# Variants of an antibody Fv against Erwinia FliT

The binder covers a largely helical surface of the Erwinia flagellar protein FliT, where a stretch of nonpolar side chains lies beside arginines and acidic residues.

Target sequence: MGNTLMSELQRISQLHDELMVLSCESRWDEFIAALGPCADLLREAMLLDSSALNVDELAAARELITTLQDNEALMVQRMRARLDQLREEMSGLNKGKAVSNAYAAPFTASIR

Starting antibody Fv: VH: QITLKESGPTLVKPTQTLTLTCTFSGFSHPGTIDELSWIRQPPGKALEWLASILDFFYPENNPSLKSRLTVTKDTSKNQVVLTMTNMDPVDTATYYCARRDFNLLSPYEVDVWGQGTLVTVSS VL: DIQMTQSPSSLSTSVGDRVTITCRASQGIDGGLAWYQQKPGKAPKLLIYAASILQSGVASRFSGSGSGTDFTFTISSLQPEDVATYFCQQDYSTPYTFGQGTKLEIK

The predicted pose of the binder on its target:
């Protein structure tokens, strides 16, 4: 019985659900903090042997992995949208070329 | 600071599979997310984006290359691996890995490229 | 795919001159455009991202402007070390695409 792989995938699914909520609610500081633990669990789960799973367990694992991948695509879409937002905010601070050059210099950080 | 180095074979025969490894090292700021990309440049031609992997998420591949590309990331080895099947002489190019670090909390981006590796595909 | 068209394809000018290179996207990319410098035998170096934001450590004589489909890259006063090929890249949507490049020479 390969319950260890299924139990790890279920734990990853719970963390993924948290990441999905955090990205949807734009709670990016909490999202970043949760990424590391989630990545560690996924990496460890990928090292586990699936050959001990029966047909029903294999089908359940494949369905769960598909759901995780679909959630990841949506999270990546939200992350790219966040990056675009930050770039837009930076462009607004860069009104005029002189301001843009001053932002790249170390002593212009005070204008934020 | 972040550095990248491509490694792998420099000569490949048609139909063979190319495997390239990008090894990265260096310091990143707390709270940064990384995107690792493979880009190639045929001699005298424009750059072509091949694939990217954002942090630990599922990679995106250039659809023009279909299922020929596989990208995997091993954070324990600080490596990203590109596998490209069914190589052809038109795939002769310098292959680069590139990394972009950015932040979800503030406007911060850093872009770094490896030196590149020329891969020649010929009989 | 979003096609990126640069103009001119090559340019020969004098030290101290103002250089202008344009890049046109086949569809709107908002401000998702980068400018790279590439010297022979070297990897590309990012100069400008998000159309107008100067990368850290890049000389202030380089600048970028534009949004939507039309973008401009400028070197305010050309220096000998600026001899290179310059190209734009959109990073608005995958597949990311590059302009064909502008070869800059000093006459």
């Amino acid at each position: 019985m390969g319950n260890t792989l299924m139990s790890e995938l279920q734990r990853i699914s719970q963390l993924h659900d948290e990441l999905m909520v955090l990205s949807c609610e734009s709670r990016w500081d909490e999202f970043i903090a949760a990424l590391g633990p989630c990545a560690d669990l996924l990496r460890e789960a990928m090292l586990l042997d699936s050959s001990a799973l029966n047909v029903d367990e294999l089908a359940a694992a494949r369905e769960l992995i598909t759901t995780l991948q679909d959630n990841e695509a949506l999270m990546v879409q939200r992350m790219r949208a966040r990056l675009d937002q930050l770039r837009e905010e930076m462009s607004g601070l860069n009104k005029g070329k002189a301001v843009s050059n001053a932002y790249a210099a170390p002593f212009t950080a005070s204008i934020r | 600071q972040i550095t990248l180095k491509e490694s792998g074979p420099t000569l490949v025969k048609p139909t063979q599979t190319l495997t390239l490894t990008c090894t990265f090292s260096g310091f990143s700021h707390p709270g940064t997310i990384d995107e690792l990309s493979w880009i190639r440049q045929p001699p005298g031609k424009a750059l072509e984006w091949l694939a990217s992997i954002l942090d630990f998420f599922y990679p995106e591949n250039n659809p023009s290359l279909k299922s020929r590309l596989t990208v995997t990331k091993d954070t324990s080895k600080n490596q990203v691996v590109l596998t490209m099947t069914n190589m052809d002489p038109v795939d002769t190019a310098t292959y680069y890995c590139a990394r972009r670090d950015f932040n979800l909390l503030s406007p911060y981006e850093v872009d770094v490229w490896g030196q590149g590796t020329l891969v020649t595909v010929s009989s | 795919d979003i096609q990126m068209t640069q103009s001119p394809s090559s340019l020969s000018t004098s030290v101290g001159d103002r250089v202008t290179i344009t890049c046109r996207a086949s569809q709107g990319i908002d401000g998702g455009l980068a400018w790279y410098q590439q010297k022979p035998g070297k990897a590309p170096k990012l100069l400008i991202y998000a159309a107008s934001i100067l990368q850290s450590g890049v000389a202030s004589r380089f600048s970028g402007s534009g949004s939507g489909t039309d973008f401009t890259f400028t070197i305010s006063s050309l220096q000998p070390e600026d001899v290179a090929t310059y190209f734009c890249q959109q990073d608005y949507s995958t597949p990311y695409t590059f302009g064909q490049g502008t070869k800059l020479e000093i006459k």

All structures here, and all gains, losses and neutral effects, are computed estimates rather than measurements. H: and L: mark the binder's heavy and light chains, each numbered sequentially, and target residues have no prefix. Each step makes one or more swaps in the incumbent, the best design so far, and only a predicted improvement is carried forward.

1. Say we engineer L:Ser93Tyr into the binder: is the prediction a gain, a loss or no real change in binding? No real change. Neither serine nor tyrosine at this CDR-L3 position keeps a contact with FliT, so the ring appears to add nothing.

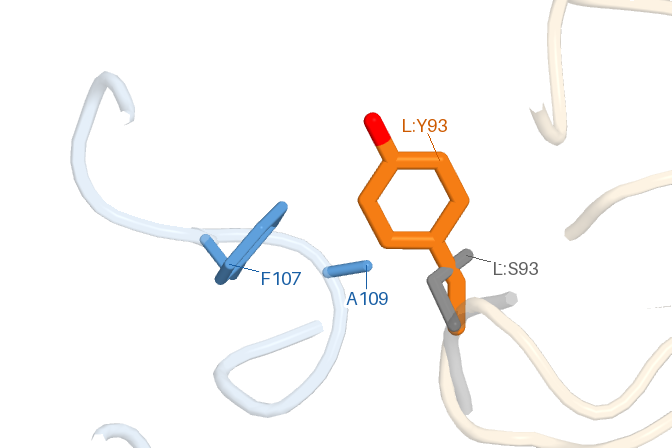
L:Ser93Tyr near Phe107 and Ala109, with the old side chain gray, the new one orange and target residues blue. These views use one predicted model apiece and draw its polar contacts as dashes; some don't hold up in repeat predictions, and the text doesn't count them.

2. Is the H:Leu104His variant predicted to bind more strongly or more weakly than the incumbent? Far more weakly. This CDR-H3 leucine nestles among Trp28, Phe31, Ile32, Met79 and Arg82, with a backbone hydrogen bond to Arg82. Polar histidine probably suits this greasy pocket poorly, though the variant cannot be placed reliably enough to read its contacts.

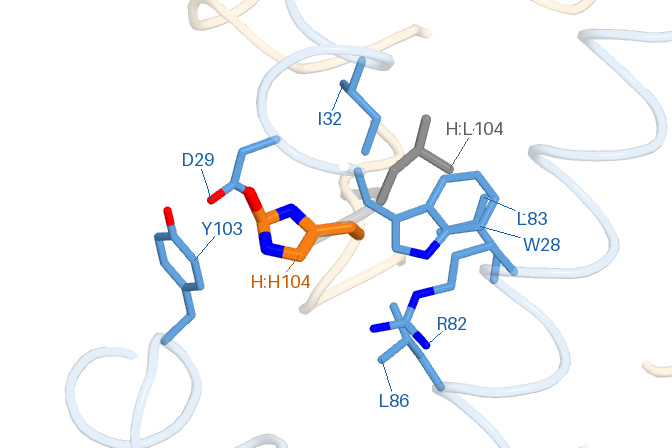
H:Leu104His with target residues including Trp28, Ile32 and Arg82.

3. Does the H:Ile33Trp variant lose predicted affinity? Yes, it does. Both side chains rest against Met79 from CDR-H1, so the contacts leave the loss unexplained. Tryptophan may simply be too bulky here.

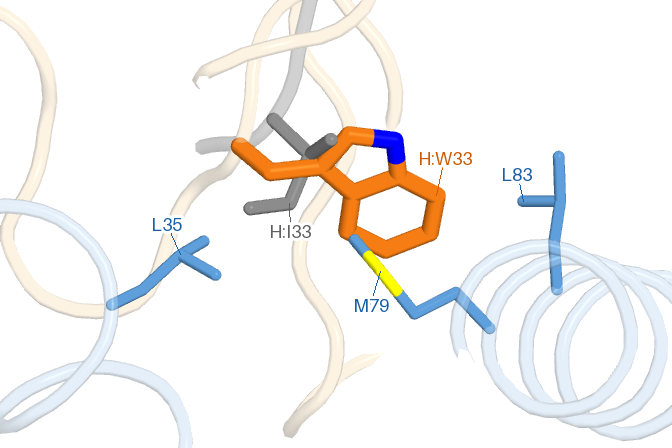
H:Ile33Trp beside Leu35, Met79 and Leu83.

4. By the best estimate, does H:Phe56Ile strengthen, weaken or preserve binding? It strengthens predicted binding, and the variant becomes the incumbent. Isoleucine keeps this CDR-H2 position against Leu35, Cys38 and Ala39, while neighboring H:Phe57 gains Phe31. In this pose, a smaller nonpolar side chain may let the loop settle better.

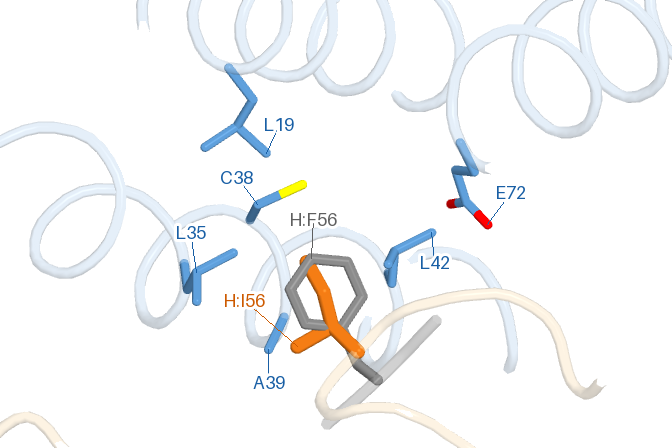
H:Phe56Ile with Leu35, Cys38, Ala39 and their neighbors.

5. With H:Glu109Ser, should we expect a stronger or weaker binder? Weaker. The CDR-H3 glutamate lies against Leu83 and forms a salt bridge with Arg87. Short, neutral serine keeps neither contact, which probably accounts for the loss.

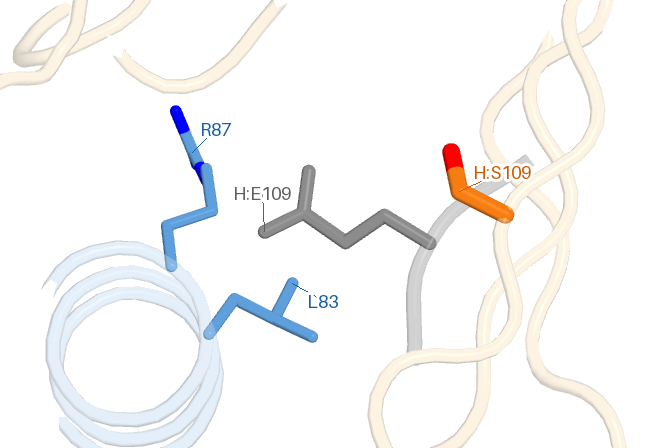
H:Glu109Ser near Leu83 and Arg87.

6. Would H:Leu54Asn together with L:Leu54Phe hurt the binder's modelled grip? Yes, it would weaken. H:Leu54 in CDR-H2 covers Val76 and Met79, whereas asparagine holds neither. The pose shifts, H:Ile33 leaves Met79, and H:Ile56 leaves Cys38 and Ala39. The CDR-L2 position has no lasting contact before or after, so the heavy-chain swap is the likelier cause, though this step cannot separate them.

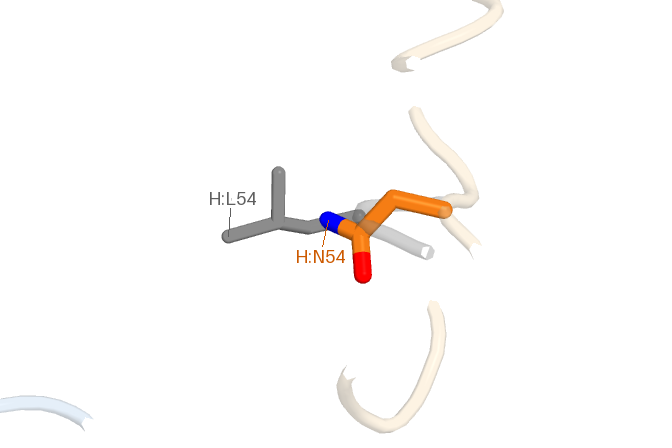
H:Leu54Asn, with the old binder overlaid on the new pose and no target residue near enough to draw.

7. Say we introduce L:Ile53Arg: gain, loss or no real change in computed binding? No real change. Both residues meet Met90 from CDR-L2, suggesting that arginine's hydrocarbon stem can stand in for isoleucine.

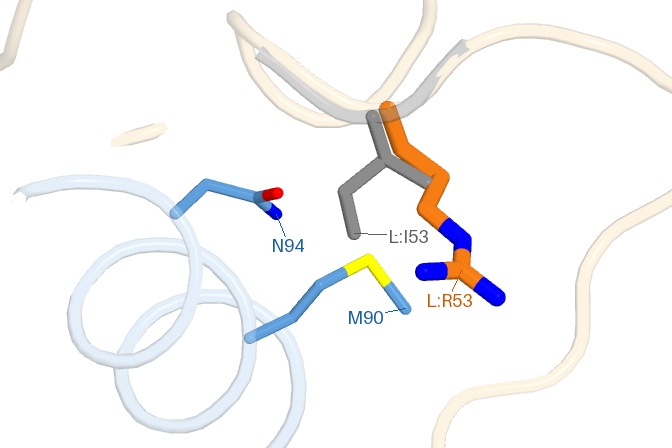
L:Ile53Arg near Met90 and Asn94, with the old binder overlaid on the new pose.

8. Is H:Tyr58Asp predicted to give a stronger or weaker binder than the incumbent? Neither; they are about on par. This CDR-H2 position trades contact with Gln69 for contact with Glu72, bringing two negative charges together, and H:Glu60 loses its salt bridge to Arg80. The backbone hydrogen bond to Glu72 survives, but the contacts do not fully explain the tolerance.

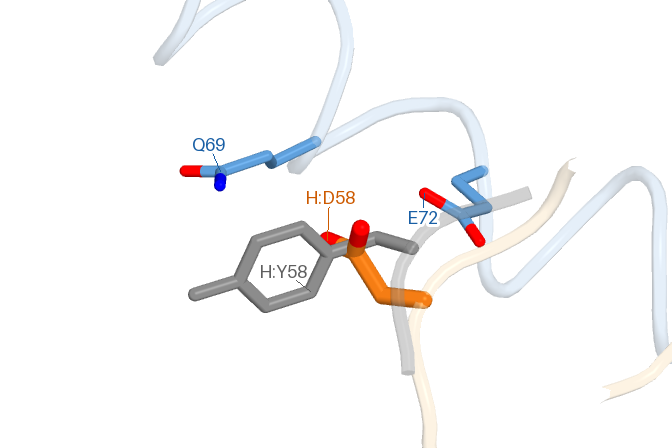
H:Tyr58Asp beside Gln69 and Glu72.

9. Does the variant with H:Ser106Met and H:Glu109Ile lose predicted affinity? Yes, it does. In CDR-H3, the methionine only grazes the target, as the serine does, while isoleucine gives up the glutamate's hold on Leu83 and Arg87. The missing salt bridge is a plausible cause, as in step 5, although methionine may contribute.

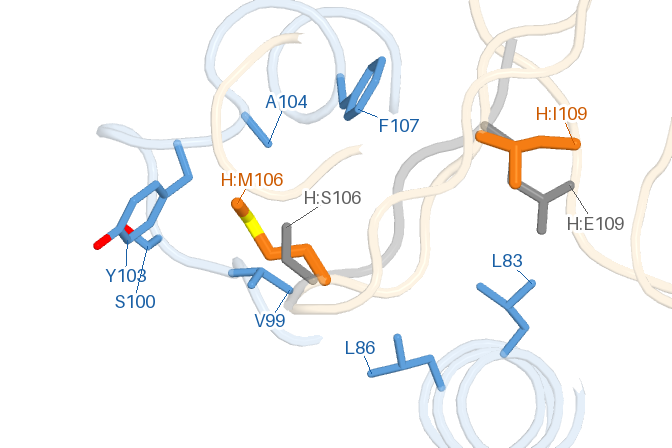
H:Ser106Met and H:Glu109Ile with target residues including Leu83, Leu86 and Phe107.

10. Do H:Asp55Leu and L:Asp91Glu together strengthen, weaken or preserve binding? They strengthen it, by this prediction, and both enter the incumbent. In CDR-H2, aspartate only brushes Leu35, whereas leucine lies against Glu72, Met75, Val76 and Met79, a mostly nonpolar patch. In CDR-L3, the longer glutamate keeps the Arg87 salt bridge and adds packing and a backbone hydrogen bond there. The pose shifts: H:Phe57 reaches Leu42 and Leu68, while H:Ile56 leaves Leu35 and Cys38. Either swap, or both, could supply the gain.

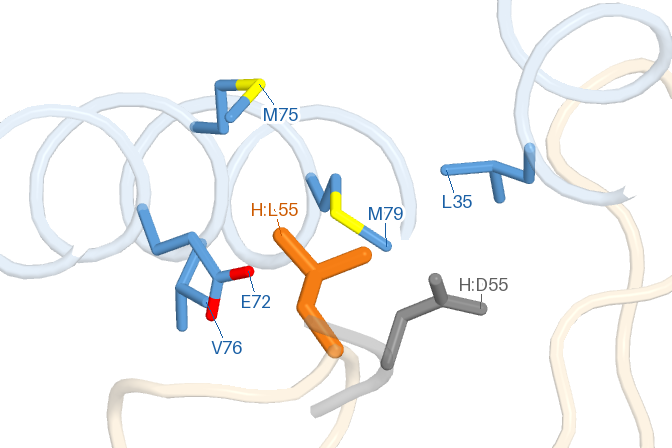
H:Asp55Leu among Leu35, Glu72, Met75, Val76 and Met79, with the old binder overlaid on the new pose.

11. If H:Glu35Tyr is made, is the expected result a stronger or weaker binder? Weaker. The CDR-H1 glutamate pairs with Arg80, while tyrosine finds no stable partner. New packing elsewhere apparently fails to repay the lost salt bridge.

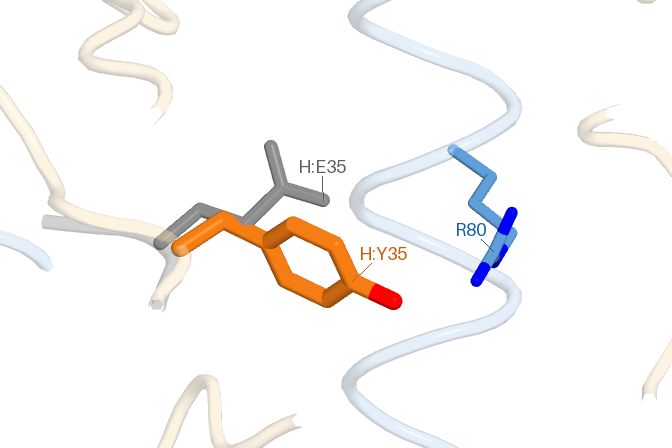
H:Glu35Tyr near Arg80.

12. Would H:Ile56Phe hurt the binder's predicted grip? No, it would improve it, and this variant becomes the incumbent. Phenylalanine retains Leu42 and the backbone hydrogen bond to Glu72, and also spans Leu35, Cys38 and Ala39. This reverses step 4, suggesting that the best size depends on context: after the shift in step 10, isoleucine no longer covers the patch, but the larger ring does.

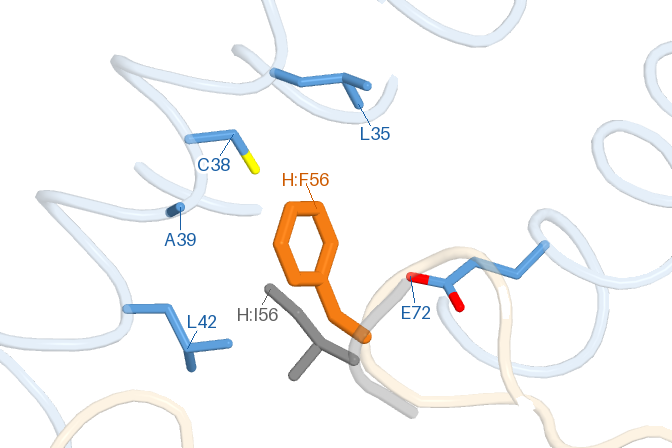
H:Ile56Phe among Leu35, Cys38, Ala39, Leu42 and Glu72.

13. Say we make H:Arg100Asn: does modelled binding rise, fall or stay much the same? It stays much the same. The swap removes a CDR-H3 positive charge near Arg87 and leaves only a glancing contact. That repulsion seems to cost little.

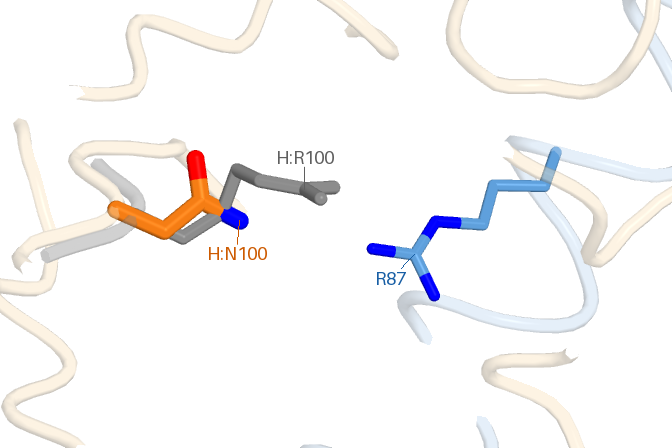
H:Arg100Asn near Arg87.

14. Is the H:Leu54Asp variant a stronger or weaker binder than the incumbent? It is predicted to be far weaker. Leucine sits against Val76, Met79 and Arg80, while aspartate, in a shifted pose, merely skims Ala109 and Ser110. H:Ile33 loses its packing and H:Glu35 its salt bridge. Together with step 6, this suggests that a nonpolar side chain here helps seat the binder.

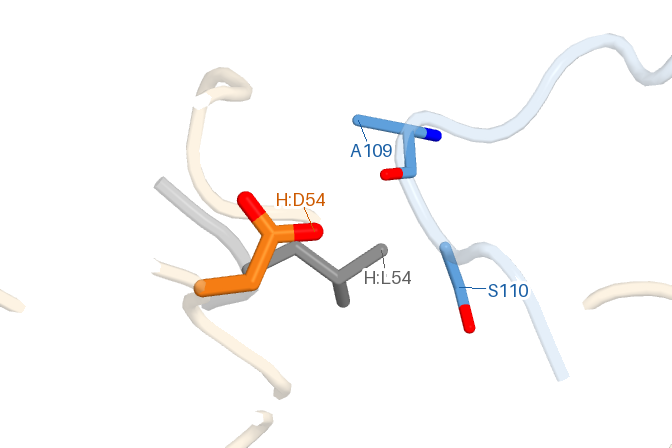
H:Leu54Asp near Ala109 and Ser110, with the old binder overlaid on the new pose.

15. Does combining H:Pro107Ser and H:Tyr108Phe cost affinity? No, predicted affinity is preserved. In CDR-H3, serine keeps proline's contact with Met90, while phenylalanine loses tyrosine's contact with the target's Phe107, which therefore looks dispensable.

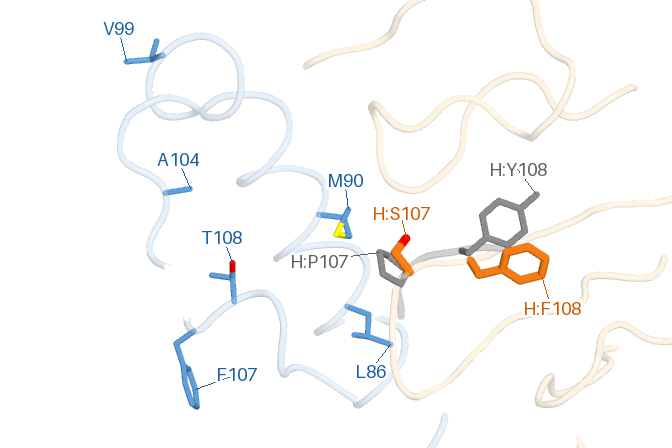
H:Pro107Ser and H:Tyr108Phe with target residues including Leu86, Met90 and Phe107.

16. Are H:Phe102His and L:Gly31His together expected to strengthen, weaken or preserve binding? They preserve it, by this estimate. The CDR-H3 histidine still meets Leu83. The CDR-L1 histidine keeps the backbone hydrogen bond to Glu88, adds another hydrogen bond to it, and leans on Glu88 and Ser91. The swaps may each matter little, or they may offset one another.

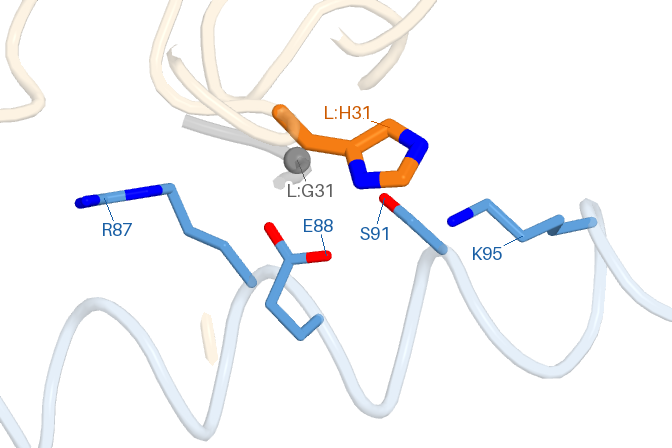
L:Gly31His beside Arg87, Glu88, Ser91 and Lys95.

17. With H:Asn103Asp and L:Gly31Leu, would we predict a stronger or weaker binder? Neither; it is comparable to the incumbent. The CDR-H3 position only skirts the target either way. In CDR-L1, leucine replaces a backbone hydrogen bond to Glu88 with packing against it, perhaps an even trade.

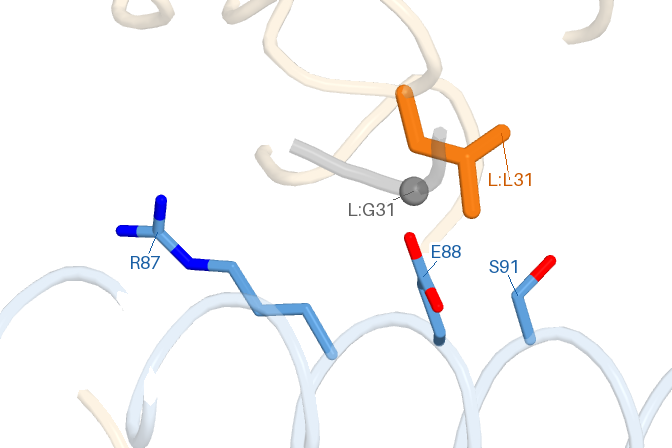
L:Gly31Leu beside Arg87, Glu88 and Ser91.

The best design overall is the incumbent from step 12, predicted to bind far better than the start and with a confidently modelled interface. It carries H:Asp55Leu and L:Asp91Glu, with the original H:Phe56 restored.

Final sequence: VH: QITLKESGPTLVKPTQTLTLTCTFSGFSHPGTIDELSWIRQPPGKALEWLASILLFFYPENNPSLKSRLTVTKDTSKNQVVLTMTNMDPVDTATYYCARRDFNLLSPYEVDVWGQGTLVTVSS VL: DIQMTQSPSSLSTSVGDRVTITCRASQGIDGGLAWYQQKPGKAPKLLIYAASILQSGVASRFSGSGSGTDFTFTISSLQPEDVATYFCQQEYSTPYTFGQGTKLEIK

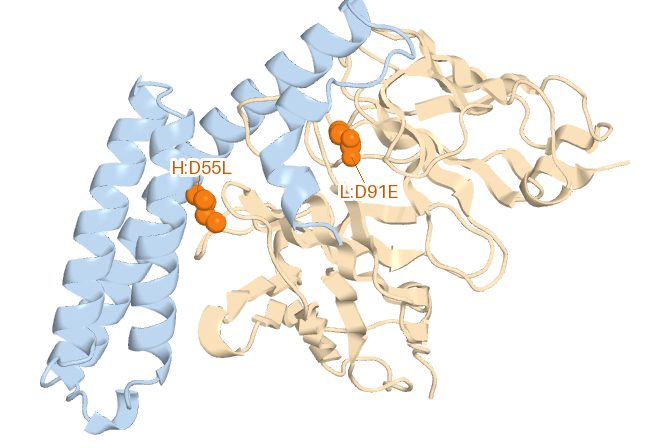
The final complex, with the target pale blue, the binder pale orange and side chains that differ from the start as orange spheres.

Against FliT, the predictions favor a nonpolar CDR-H2 face: H:Leu54 and H:Leu55 over Val76 and Met79, H:Phe56 across the patch from Leu35 to Leu42, and H:Phe57 against Leu42, Ile65 and Leu68. The preference for H:Phe56 over isoleucine appears to depend on the pose. In CDR-H3 they favor H:Leu104 in the pocket by Trp28, and in CDR-H1 the modest bulk of H:Ile33.

They also favor acidic partners for the target's arginines, with H:Glu35 at Arg80 and H:Glu109 at Arg87. L:Glu91 joins the latter, though its benefit is never separated from that of H:Leu55. Swaps near Glu88 and Met90 make little predicted difference. The changes to avoid are polar or charged replacements for H:Leu54, histidine for H:Leu104, tryptophan for H:Ile33, and removal of the charge from H:Glu35 or H:Glu109.